A tyrosine on a helix near the start of the target chain stands out in this binding site, among acidic side chains and a few leucines. The target is a DUF7832 domain-containing protein from Methylococcaceae, and the binder is an antibody Fv with a heavy chain (HC) and a light chain (LC).

Target sequence: MSYDQGYWHTDECSKQGLPEENAATHIAVYVLWCIKRNFLSDEMEQLDPEALRQVRGGQLSAAQYFENSMDWKFGEWCLNDAGNQFTLAYYDNYLADIYQYFPSIVYGKWSELDANSVTEFLDSKYLDFTQGKFRKKKPWWRFW

Starting binder: VH: QVQLVQSGAEVKKPGASVKVSCKASGYNALYYVIHWVRQAPGQGLEWIGKILILSGVTHFNQKFEDRATLTVDRSTSTVYMELSSLRSEDTAVYYCAKKKRGGLRYWGQGTTVTVSS VL: DIQMTQSPSSLSASVGDRVTITCRTSGNIDDAIAWYQQKPGKAPKLLIYNNHKLADAVPSRFSGSGSGTDYTLTISSLQPEDFATYYCQHNFNPELTFGGGTKVEIK

Numbering runs sequentially along each chain, without an antibody scheme. All structures and binding changes here are computed predictions, not measurements. Each mutant is compared with the parent sequence, meaning the best design so far.

Does Y to D at HC position 31, in CDR-H1, weaken the interaction with the target?

Result: No, the predicted interaction tightens. HC Y31 rests against target L60 and Q64, and its backbone hydrogen bonds to target N68. The aspartate holds no lasting contact, while HC V57 gains packing against target P49. The binder may settle differently, but the contacts do not fully explain the gain. This mutant becomes the parent sequence.

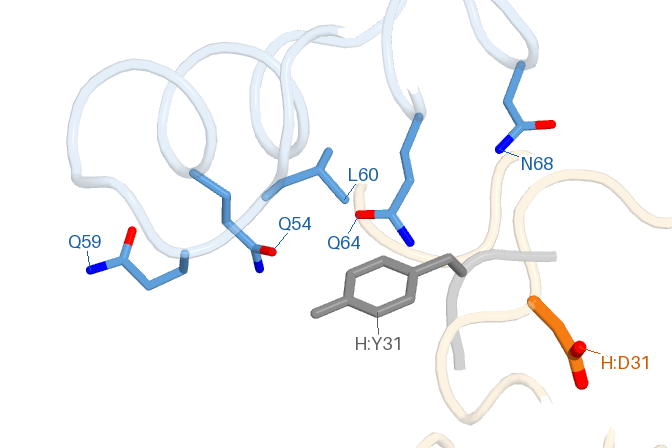
Y to D at HC position 31, with the old side chain gray, the new one orange, and target Q54, Q59, L60, Q64 and N68 blue. Here and below, any dashes link polar atoms that lie close in one sampled model; the text follows the consensus of the predictions, so the two can differ.

Does binding rise after R to Q at HC position 101, in CDR-H3?

Result: No, predicted binding falls sharply. HC R101 forms salt bridges with target E20, E21 and E67 and lies against target W72. The mutant cannot be placed reliably, so its contacts are unknown. Glutamine is neutral, and this acidic cluster probably needs a positive partner. The edit is dropped.

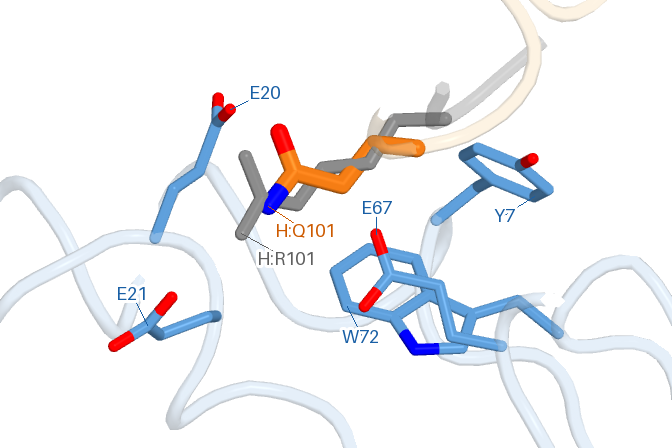
R to Q at HC position 101, with target Y7, E20, E21, E67 and W72.

Does L to V at HC position 54, in CDR-H2, raise, lower or preserve binding?

Result: It lowers predicted binding. HC L54 sits against target A51, Q54 and L60, whereas the mutant's pose is uncertain. Valine is also hydrophobic, but it is shorter and may not reach that surface. Leucine stays.

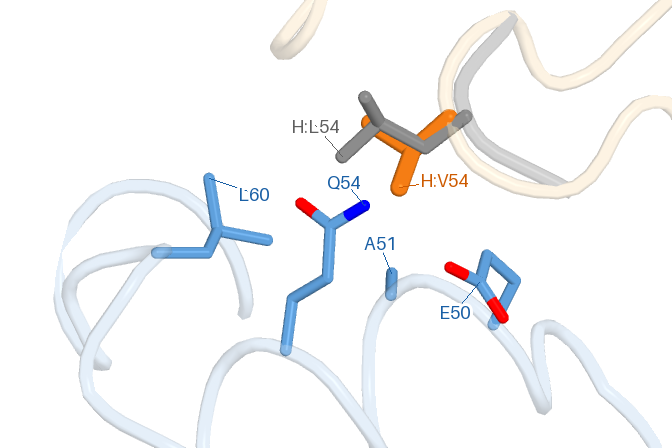
L to V at HC position 54, with target E50, A51, Q54 and L60.

After G to A at HC position 102, in CDR-H3, does binding go down?

Result: Yes, modelled binding goes down a long way. The backbone of HC G102 hydrogen bonds to target Y7, and no dependable pose emerges with alanine. Glycine fits tight spaces and unusual backbone angles, so even a methyl group could disturb this loop. The parent sequence is unchanged.

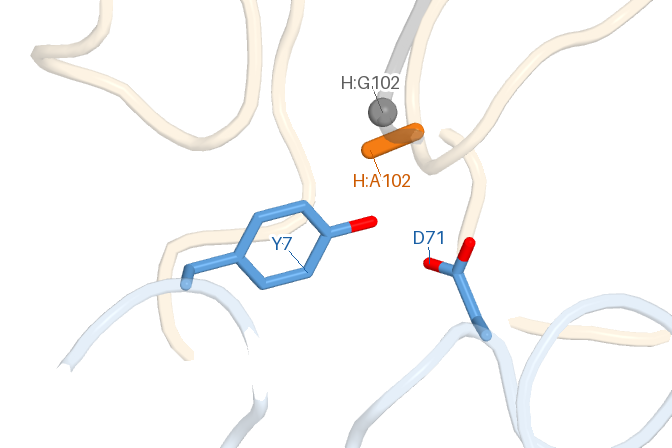
G to A at HC position 102, with target Y7 and D71.

What happens to affinity when L to F at HC position 52, in CDR-H2, is introduced?

Result: Predicted affinity rises greatly. HC L52 touches only target D48, while phenylalanine spreads across target L47, D48 and S69. Nearby, HC S55 trades packing against target E50 for a hydrogen bond to that residue's backbone. The broad ring probably covers this surface more completely than leucine can. The edit is carried forward.

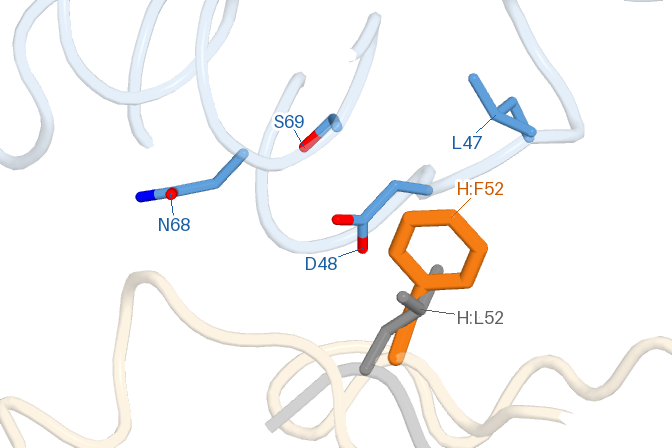
L to F at HC position 52, with target L47, D48, N68 and S69.

Does N to Y at LC position 91, in CDR-L3, weaken the interaction?

Result: Yes, it weakens the modelled interaction. LC N91 hydrogen bonds to target D71 and, through its backbone, to target K73. Tyrosine only grazes target Y7 and K73, although HC H59 picks up packing against target L47. In this background, the ring seems to give up polar contacts for little in return. The edit is not kept.

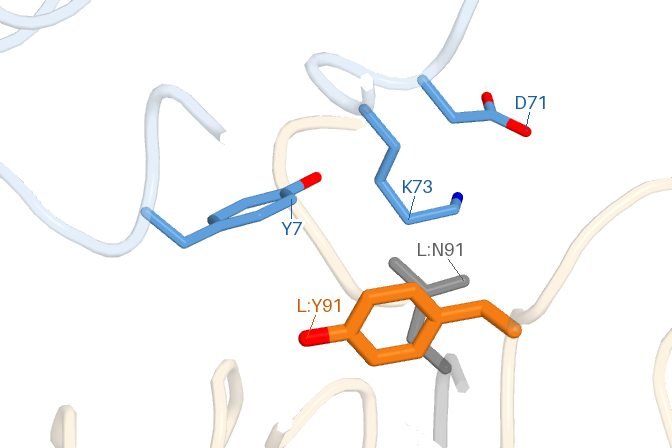
N to Y at LC position 91, with target Y7, D71 and K73.

Does binding rise after L to T at HC position 54?

Result: No, it is predicted to fall steeply. In the current parent sequence, HC L54 leans on target E50 and A51. Threonine makes no stable contact, and the hydrogen bond from HC S55 to the backbone of target E50 disappears. Threonine and valine are both short and branch close to the backbone, which suggests that leucine's reach and shape matter. Leucine is retained.

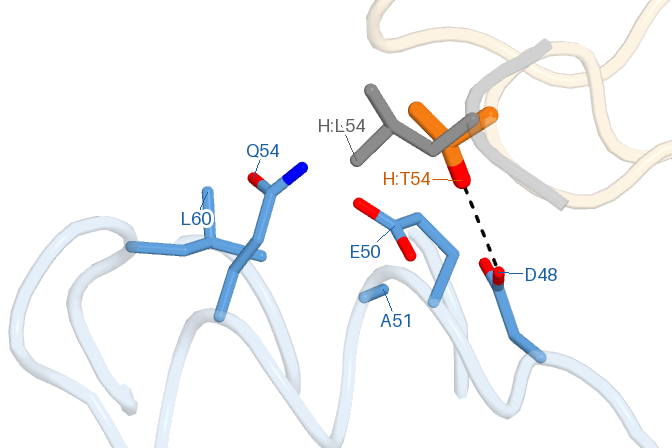
L to T at HC position 54, with target D48, E50, A51, Q54 and L60.

Does G to V at HC position 102 raise, lower or preserve binding?

Result: It lowers computed binding severely. Valine keeps the backbone hydrogen bond to target Y7 and adds packing there, and LC D30 gains hydrogen bonds to target S2 and K73. However, HC R101 stops packing against target E20. HC S55 loses its packing with target D48 and its bond to the target E50 backbone, now simply resting against that residue. The extra bulk may shift the binder, so new contacts need not mean a better fit. Glycine stays.

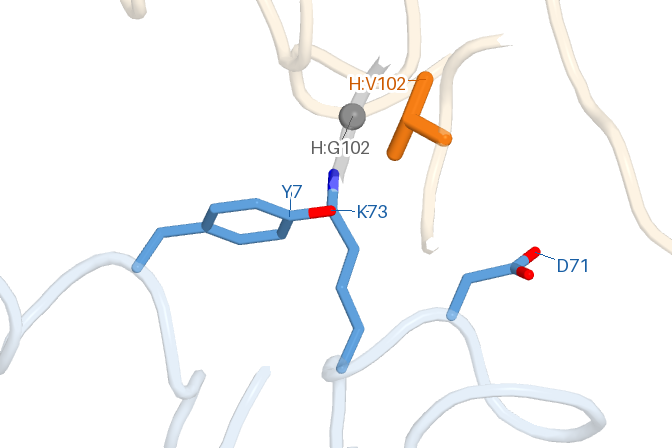
G to V at HC position 102, with target Y7, D71 and K73.

After D to Y at HC position 31 together with G to S at HC position 102, does binding go down?

Result: No, predicted binding stays about level. HC D31, which in this parent sequence hydrogen bonds to target Q64, gives way to a tyrosine that bonds to target Q54 and lies against Q54 and L60. HC S102 keeps the backbone bond to target Y7 and adds side-chain hydrogen bonds to target Y7 and D71. HC S55 also gains packing with target E50. The edits could each be neutral or could offset one another. Neither is carried forward.

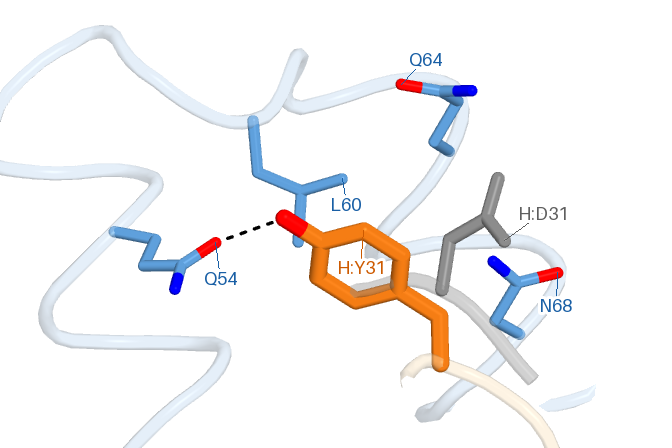
D to Y at HC position 31, with target Q54, L60, Q64 and N68.

What happens to affinity when R to Q at HC position 101 and G to S at HC position 102 are introduced together?

Result: Expected affinity falls heavily. HC Q101 touches target Y7 and E67, but arginine's salt bridges to target E20, E21 and E67 are gone. HC S102 adds a side-chain hydrogen bond to target Y7 alongside the backbone one, and HC S55 loses its bond to the target E50 backbone. Lost charge is a plausible cause, given the earlier glutamine mutant, though this pair does not separate the edits. Both are dropped.

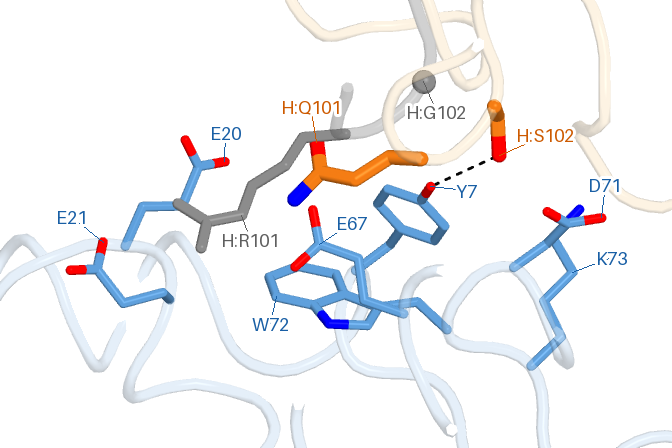
R to Q at HC position 101 and G to S at HC position 102, with target Y7, E20, E21, E67, D71, W72 and K73.

Does F to Q at HC position 52 weaken the interaction?

Result: Yes, the predicted interaction weakens. HC F52 lies across target L47, D48 and S69, whereas glutamine merely brushes target D48, A51, N68 and S69. HC S55 loses packing with target P49, while LC Y49 gains it with target Y7. As with leucine, the comparison suggests that a broad, flat ring suits this spot better. Phenylalanine remains.

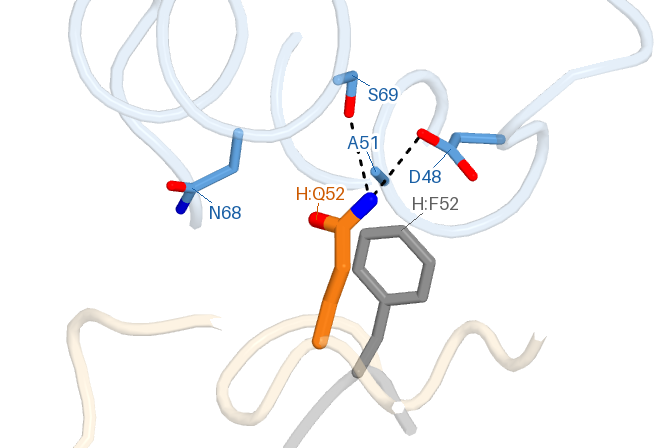
F to Q at HC position 52, with the old binder laid onto the new pose beside target D48, A51, N68 and S69.

Does binding rise after D to Y at HC position 31 combined with N to Y at LC position 91?

Result: Yes, predicted binding rises. HC Y31 exchanges aspartate's hydrogen bond to target Q64 for one to target Q54, plus packing against Q54 and L60. LC Y91 gives up asparagine's bond to target D71, but this time it keeps the backbone bond to target K73 and settles against target Y7. HC S55 gains packing with target E50.

The LC edit alone is unfavorable in this same parent sequence, so its effect appears to depend on HC position 31, perhaps through how the whole binder sits. Both edits enter the parent sequence, restoring the original HC Y31.

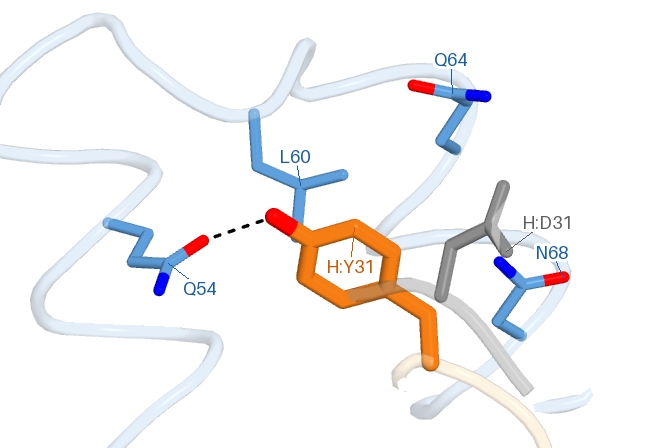
D to Y at HC position 31, with target Q54, L60, Q64 and N68.

In this new parent sequence, does R to Q at HC position 101 with G to S at HC position 102 raise, lower or preserve binding?

Result: The pair greatly lowers modelled binding. Before the edits, HC R101 bridges to target E20, E21 and E67, and the HC G102 backbone bonds to target Y7. Afterward, the pose is too uncertain to read contacts from. The added tyrosines apparently cannot compensate for this pair, which is set aside.

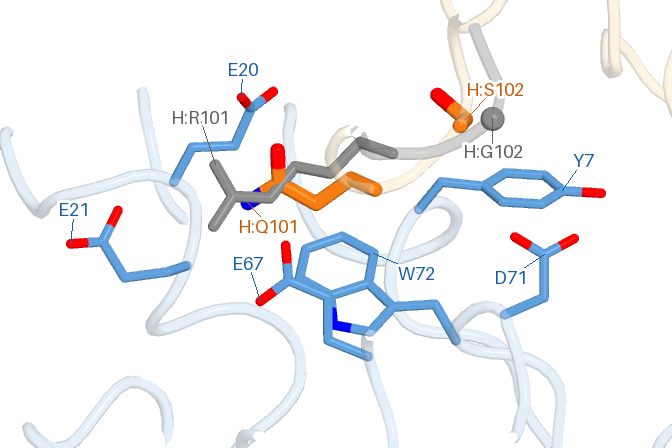
R to Q at HC position 101 and G to S at HC position 102, with target Y7, E20, E21, E67, D71 and W72.

After G to S at HC position 102 alone, does binding go down?

Result: Yes, predicted binding goes down sharply. Serine retains the backbone bond to target Y7 but makes no side-chain bond. HC R101 gains packing with target Y7, while LC Y49 loses packing with target E20, and LC N50 and LC H52 lose hydrogen bonds to target T10 and D11, respectively.

The earlier serine mutant that stays level differs from this one only in having asparagine at LC position 91. Since LC Y91 and HC S102 both meet target Y7, crowding there is a possible explanation. Glycine is kept.

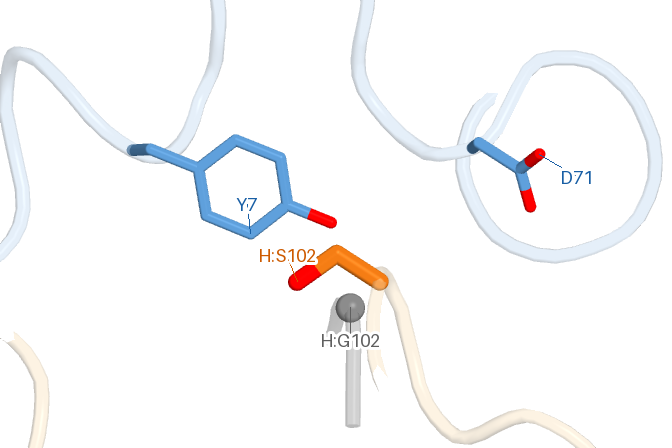
G to S at HC position 102, with target Y7 and D71.

What happens to affinity when R to Q at HC position 101 is introduced alone into this parent sequence?

Result: Computed affinity falls by a wide margin. Glutamine still touches target W72 but loses the salt bridges to target E20, E21 and E67. LC K53 gives up packing with target T10 and forms a salt bridge with target E20, and HC N28 gains a hydrogen bond to target Q64. These seem poor substitutes for an arginine within the acidic cluster. The edit is dropped.

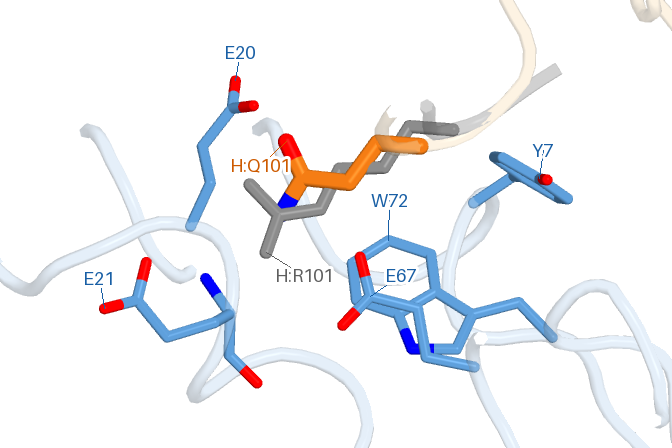
R to Q at HC position 101, with target Y7, E20, E21, E67 and W72.

Does R to Q at HC position 101, together with P to E at LC position 94 in CDR-L3, weaken the interaction?

Result: Yes, it weakens the predicted interaction. HC Q101 again keeps only the contact with target W72. LC P94 has no lasting contact, and glutamate just skims target L47. HC K100 gains a salt bridge with target E67, while LC K53 loses packing with target T10. The loss is milder than with glutamine alone, so the LC edit may help indirectly, though its own faint contact does not explain how. Neither edit is kept.

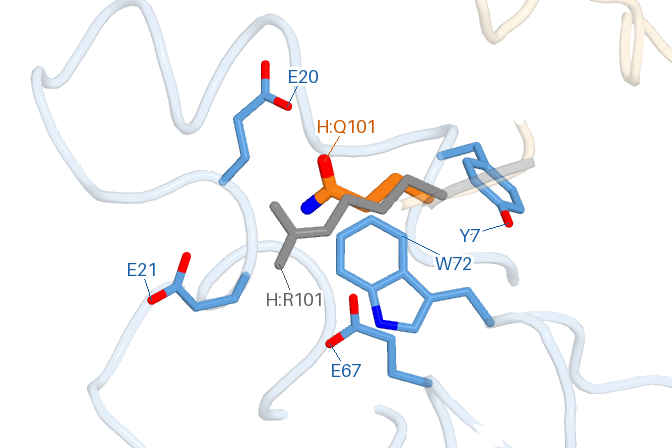
R to Q at HC position 101, shown with target Y7, E20, E21, E67 and W72.

The best design overall differs from the start by L to F at HC position 52 and N to Y at LC position 91. It is predicted to bind far better than the starting binder, and its interface is modelled with confidence.

Final binder: VH: QVQLVQSGAEVKKPGASVKVSCKASGYNALYYVIHWVRQAPGQGLEWIGKIFILSGVTHFNQKFEDRATLTVDRSTSTVYMELSSLRSEDTAVYYCAKKKRGGLRYWGQGTTVTVSS VL: DIQMTQSPSSLSASVGDRVTITCRTSGNIDDAIAWYQQKPGKAPKLLIYNNHKLADAVPSRFSGSGSGTDYTLTISSLQPEDFATYYCQHYFNPELTFGGGTKVEIK

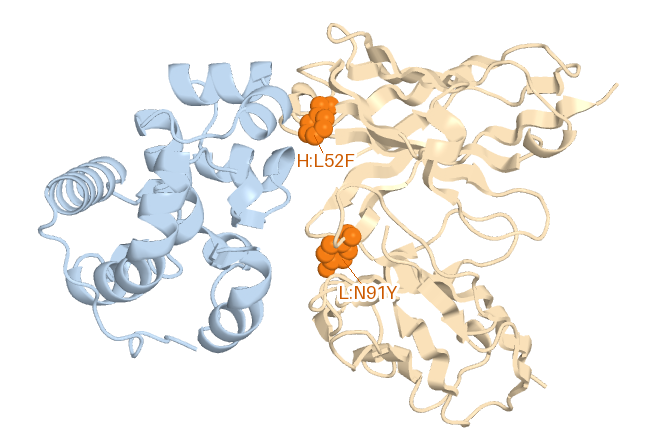
The whole final complex, with the target pale blue, the binder pale orange and the side chains that differ from the start as orange spheres.

Against this target, the predictions favor arginine at HC position 101, facing target E20, E21 and E67, with glycine at HC position 102 beside target Y7. In CDR-H2, they favor an aromatic ring at HC position 52 over target L47, D48 and S69, and a hydrophobic side chain with leucine's reach at HC position 54. Tyrosine at LC position 91 is favored when paired with tyrosine at HC position 31. Supporting contacts, untested by edits, include HC S55 with target D48 and E50, HC K99 with target D71, and LC K53 with target D11.

The predictions argue against removing the charge at HC position 101, shortening HC position 54, or replacing the ring at HC position 52 with a flexible polar side chain. They also discourage adding a side chain at HC position 102, where even serine is tolerated only alongside HC Y31 and LC N91.